# Fitting a helical minibinder to a Lachnospiraceae MPN domain

The surface covered by this binder was made largely of loops, bordered by helices and strands, and it mixed exposed hydrophobic side chains with polar and charged groups. It belonged to an MPN domain-containing protein from Lachnospiraceae, against which the 63-residue minibinder laid two helices. All structures and outcomes described here were computed rather than measured, and real binding may differ.

Target sequence: MKMKNLPLSERPYEKFFQMGAASMSDAELLAIIIKSGTKDCSALSVAQQILTGKNGNLLNLYELPLEELLQYPGIGMVKGIQLKAVAELSRRMAGQTYRQRIAMNSPKSIADYFMESMRHAKRERVVGAFFDIKGKLVDAVTFSTGSSSFAFFPKQEILKKALLLNCSQFVVLHNHPSGDPNPSEDDINTTRRLQSAANCLDLTLIDHMIIGDRTYFSFFENDLL

Starting binder: HLSPKEEREARIERDSAAAIELLREAIAEGGSDYSLFVPAFERLGRHNPEVARLLAEYKELQR

Each variant was made from, and compared with, the best design so far, called the reference.

## 1. A40V

When A40V was introduced, the predicted complex was weaker. Binder Ala40, on helix 2, had rested against target Thr204. Valine kept that contact and also reached target Ile133, as did binder Ala18. The added packing did not explain the loss, and the mutation was dropped.

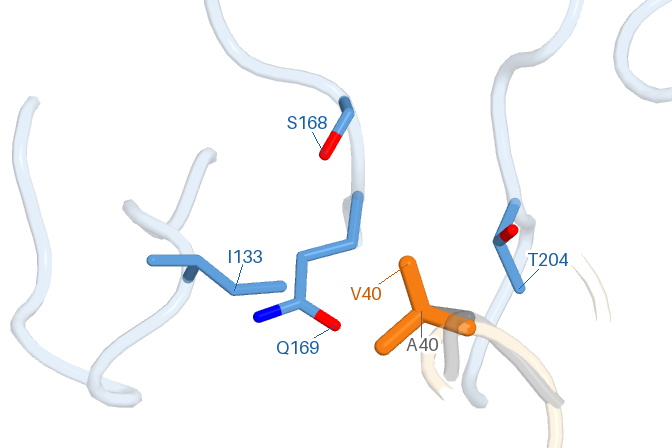
A40V beside target Ile133, Ser168, Gln169 and Thr204, with the old side chain gray, the new one orange and target residues blue. Throughout, dashed lines are the polar contacts of just the one model drawn; only those that persist from model to model count as bonds in the text.

## 2. F37K, A40L, H47F

The F37K, A40L, H47F variant was predicted to be a weaker binder than the reference. Phe37 had covered target Asn105, Gly135, Gln169 and Ile206; lysine instead hydrogen-bonded to the Ile133 backbone and lay against Lys134, a possibly unfavorable pairing of like charges. Leu40 reached target Ile133, which binder Asp15 and Leu44 no longer packed against. Position 47 still only grazed target Asp202. None was kept.

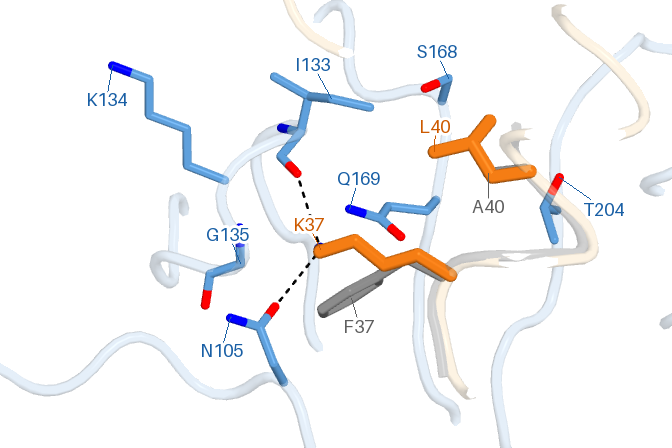
F37K and A40L near target Asn105, Ile133, Lys134, Gln169 and Thr204.

## 3. R11L, A40L, R43K

In mutant R11L, A40L, R43K, predicted binding was greatly diminished. Binder Arg11 had lain against target Asn166 and Ser168, while Arg43 had hydrogen-bonded to target Asn199 and Thr204 and formed a salt bridge with Asp202. The variant could not be placed reliably, so the lost guanidinium groups and the bulk at position 40 were only possible causes. The reference stood.

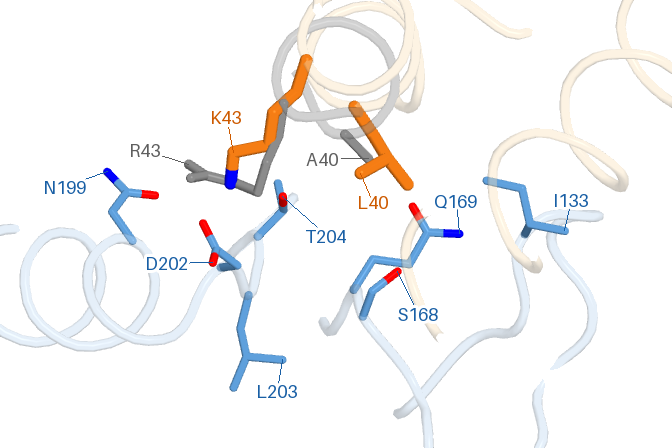
R43K and A40L near target Ile133, Asn199, Asp202 and Thr204.

## 4. R11A, A19T, E21Q

The binder with R11A, A19T and E21Q was expected to bind less avidly than the reference. These helix 1 mutations truncated Arg11, enlarged a residue near target Ile133, and removed the charge that paired Glu21 with target Lys134. Any could have mattered, but the new arrangement was uncertain. All were discarded.

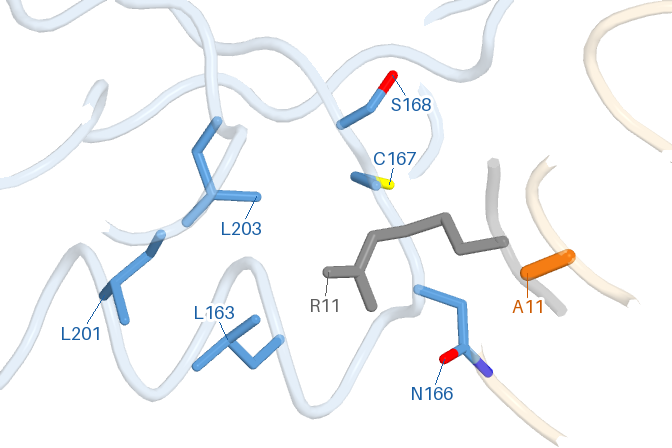
R11A near target Leu163, Asn166, Ser168 and Leu201.

## 5. L36M

Predicted binding under L36M was preserved. Leu36, on helix 2, had sat on a target patch formed by Asn105, Ser106, Pro107, Ile206 and Phe220. Methionine traded Asn105 and Ile206 for Ile110 and Asp207, apparently an even exchange between similarly sized hydrophobic residues. Leucine stayed.

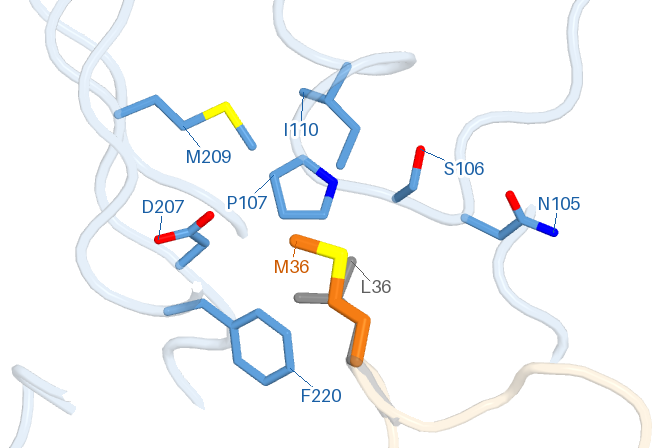
L36M near target Pro107, Ile110, Asp207 and Phe220.

## 6. A19L

The A19L substitution sharply reduced predicted affinity. Ala19, on helix 1, had only brushed target Ile133, and leucine left no dependable binding geometry. The position probably lacked room for a large side chain, either against the target or within the binder. Alanine was retained.

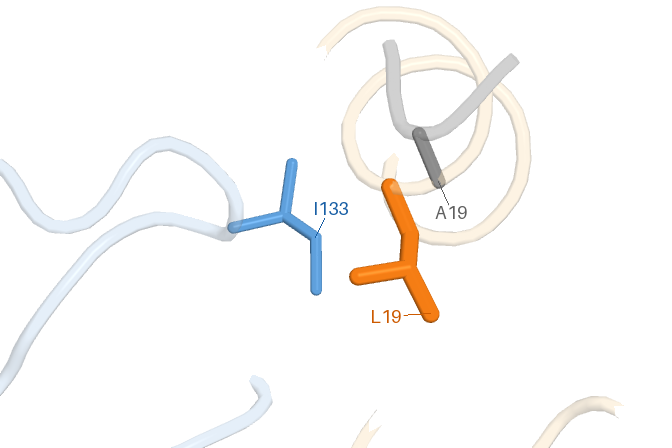
A19L beside target Ile133, with the variant laid onto the reference pose.

## 7. I12V, R14T, E21I

When I12V, R14T and E21I were introduced, the modelled complex was much weaker. Binder Ile12 had made little contact, but Arg14 had hydrogen-bonded to the backbone of target Asn166. Threonine was probably too short to do so, and Ile21 could not form a salt bridge with target Lys134. No trustworthy pose emerged to confirm this, and the variant was dropped.

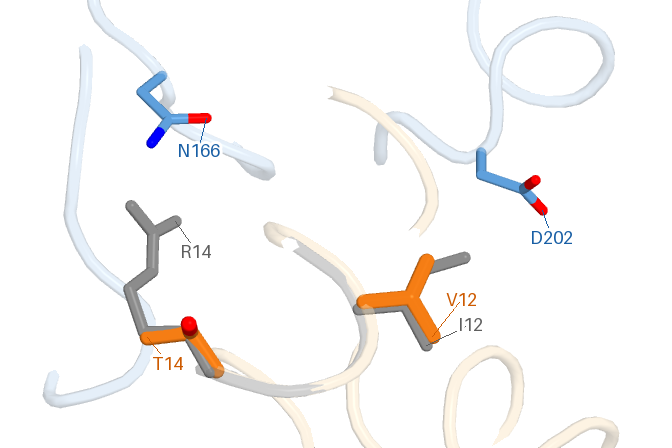
R14T and I12V near target Asn166 and Asp202, superimposed on the reference pose.

## 8. R11Q, L36F, L44F

The R11Q, L36F, L44F variant was a weaker predicted binder than the reference. It lost the charge at position 11 and put rigid rings where leucines had met the target's Pro107 patch and Ile133. Its placement was too uncertain to separate these effects, and the starting design remained the reference.

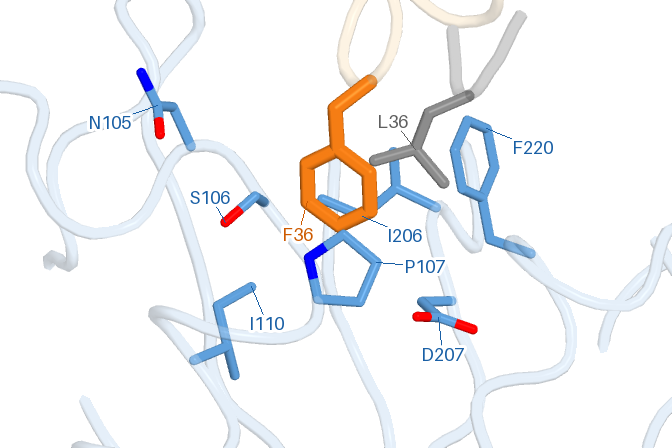
L36F near target Pro107, Ile110, Ile206 and Phe220.

## 9. Y34L, F37Q, A40V

In mutant Y34L, F37Q, A40V, predicted binding was enhanced. Gln37 gave up the phenylalanine's contacts, leaned on target Met104 and hydrogen-bonded to the Ile133 backbone, as lysine had in variant 2 but without a charge. Val40 touched target Ile133 and Thr204, while loop position 34 had no lasting target contact before or after.

Because A40V alone had been unfavorable, the gain apparently required at least one of its companions. All three mutations entered the reference.

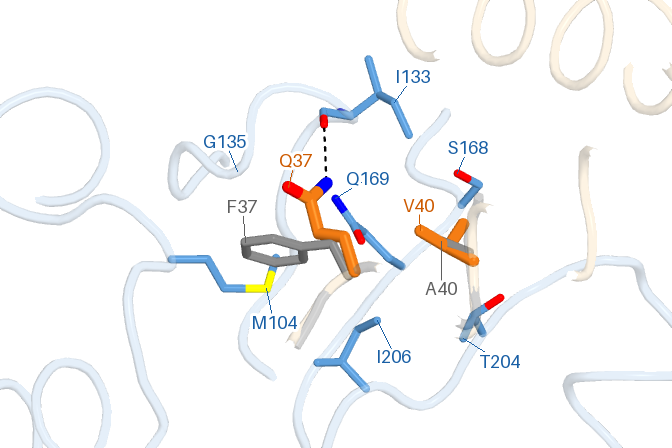
F37Q and A40V near target Met104, Ile133, Gln169 and Thr204.

## 10. L22M, S35K, L36Y

The binder with L22M, S35K and L36Y was expected to bind more avidly than the reference. Tyr36 kept leucine's contacts, extended to target Ile110 and hydrogen-bonded to Asp207. A ring tipped with a hydroxyl plausibly suited this hydrophobic patch with its acidic edge. Met22 settled against target Ile133 and Lys134, which leucine had only skimmed, whereas position 35 stayed at the fringe of target Phe220.

Elsewhere, binder Arg11 and Arg43 gained hydrogen bonds to target Leu201 and Asn199, respectively, though Gln37 and Arg43 lost bonds to the target backbone. The mutations were carried forward together, their individual shares unknown.

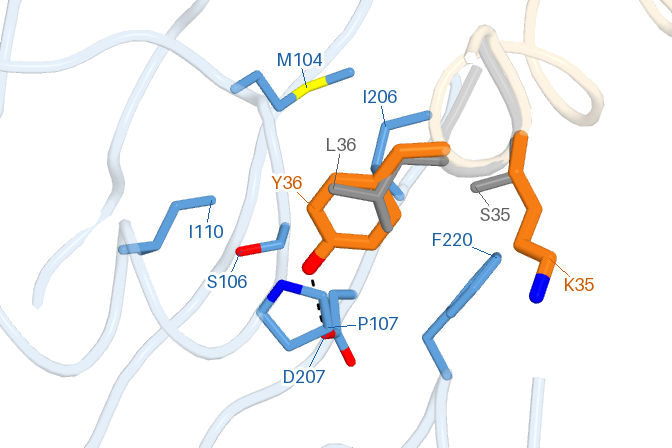
L36Y and S35K near target Met104, Pro107, Ile110, Asp207 and Phe220.

## 11. E7R

Predicted binding under E7R was improved. Glu7, on helix 1, had made no persistent contact, and arginine only grazed target Leu163, Leu164 and Asn166. One turn along, however, binder Arg11 gained packing against target Asn166 and hydrogen bonds to Ser168 and the Asp202 backbone. The benefit may have been indirect, with removal of a nearby negative charge freeing Arg11 to face the target. E7R joined the reference.

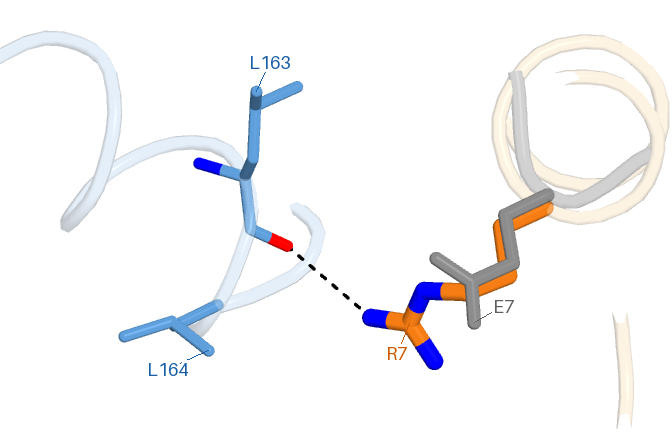
E7R near target Leu163 and Leu164.

## 12. M22E, Y36F, P39T

The M22E, Y36F and P39T substitutions greatly reduced predicted affinity. Phe36 stayed on its patch but lacked the hydroxyl that bonded to target Asp207. Glu22 left target Ile133 and Lys134 for a salt bridge with Lys136, and Thr39 met target Phe220. The whole binder shifted, breaking the salt bridge from its Arg8 to target Asp202. The new contacts apparently did not compensate, and none of the mutations was kept.

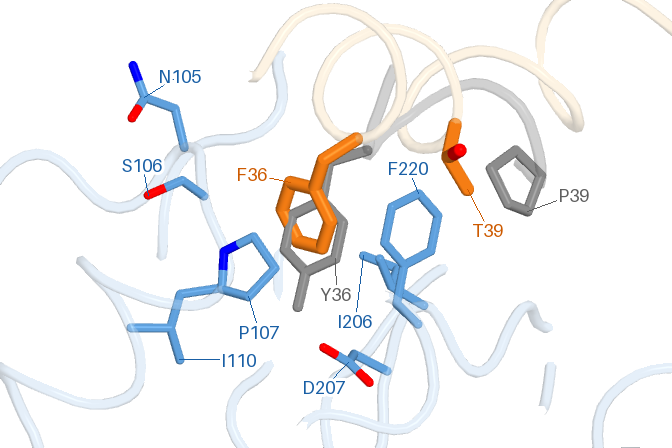
Y36F and P39T near target Pro107, Ile206, Asp207 and Phe220.

## 13. R14W, D15T, V40L

When R14W, D15T and V40L were introduced, the computed complex was far weaker. Binder Arg14 and Asp15 had hydrogen-bonded to target Asn166 and Ser168, and Val40 had nestled among target Ile133, Ser168, Gln169 and Thr204. Lost bonds and crowding were both plausible causes, although the variant had no reliable pose. It was set aside.

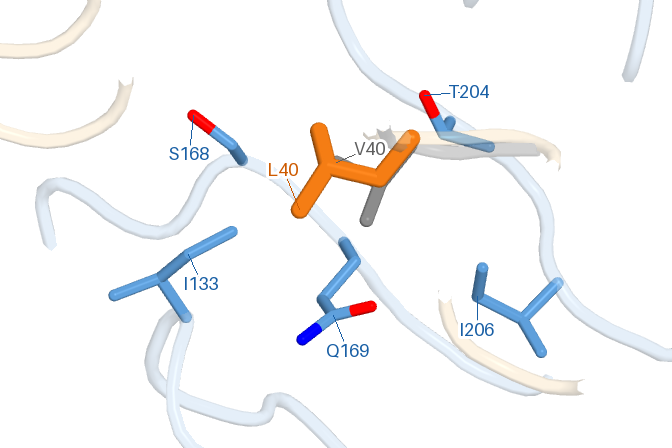
V40L near target Ile133, Ser168, Gln169 and Thr204, overlaid on the reference pose.

## 14. Y36R, F41Y, R43K

The Y36R, F41Y, R43K variant was predicted to be a much weaker binder than the reference. Arg36 formed a salt bridge with target Asp207 but lost Ile110, and Tyr41 largely withdrew from target Ile133. Lys43 still hydrogen-bonded to target Asn199 but made no salt bridge with Asp202, and binder Arg11 lost its hydrogen bonds. The new ion pair seemingly could not repay these losses, and the reference stood.

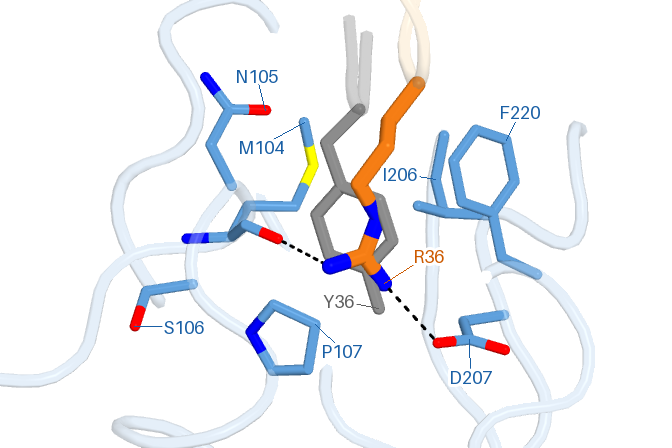
Y36R near target Met104, Pro107, Asp207 and Phe220.

## 15. I12Y, M22P, H47N

In mutant I12Y, M22P, H47N, predicted binding was severely diminished. Binder Ile12 and His47 had engaged target Asp202, and Met22 had covered target Ile133 and Lys134. None of the replacements held a stable contact, and binder Arg11 lost its earlier hydrogen bonds while gaining a bond to target Asn166. Proline may also have distorted helix 1. The variant was discarded.

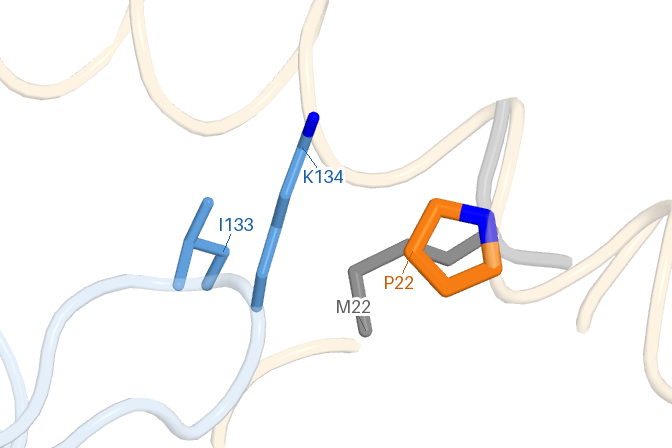
M22P near target Ile133 and Lys134.

## 16. R11I, Y36Q, R43L

The binder with R11I, Y36Q and R43L was expected to bind far less avidly than the reference. Ile11 and Leu43 still touched target Asn166 and Asp202, respectively, but their hydrocarbon side chains could not replace the arginines' polar bonds. Gln36 lost target Ile110 and Asp207, and binder Arg8 lost its salt bridge. These losses probably added up, and the reference was unchanged.

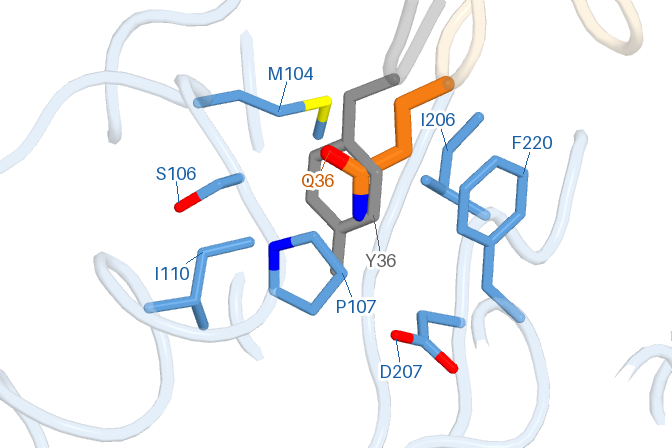
Y36Q near target Met104, Pro107, Ile110, Asp207 and Phe220.

## What the predictions favored

The best design was variant 11, which carried E7R, L22M, Y34L, S35K, L36Y, F37Q and A40V. Its interface was modelled with confidence, and its predicted binding far exceeded that of the start.

Final binder: HLSPKERREARIERDSAAAIEMLREAIAEGGSDLKYQVPVFERLGRHNPEVARLLAEYKELQR

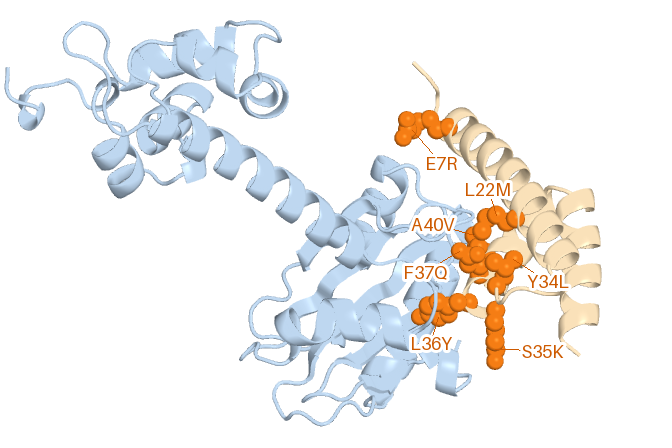
The final complex, with the target pale blue, the binder pale orange and side chains that differ from the start as orange spheres.

The predictions favored tyrosine at binder position 36, covering the target's Pro107, Ile110, Ile206 and Phe220 patch while bonding to Asp207. Around target Ile133, they favored hydrophobic Met22 and Phe41, with neutral, polar Gln37 alongside compact Val40. The target's polar groups were met by binder Arg11, Arg14 and Asp15 at Asn166 and Ser168, and by binder Arg8, Arg11, Arg43 and His47 at Asp202. Arginine was also preferred over glutamate at the peripheral position 7.

The clearest single change to avoid was leucine in place of Ala19. Every variant that replaced Arg11, Arg14, Arg43 or Tyr36, or introduced Leu40, Glu22 or Pro22, also lost predicted affinity, although these changes always came with other mutations.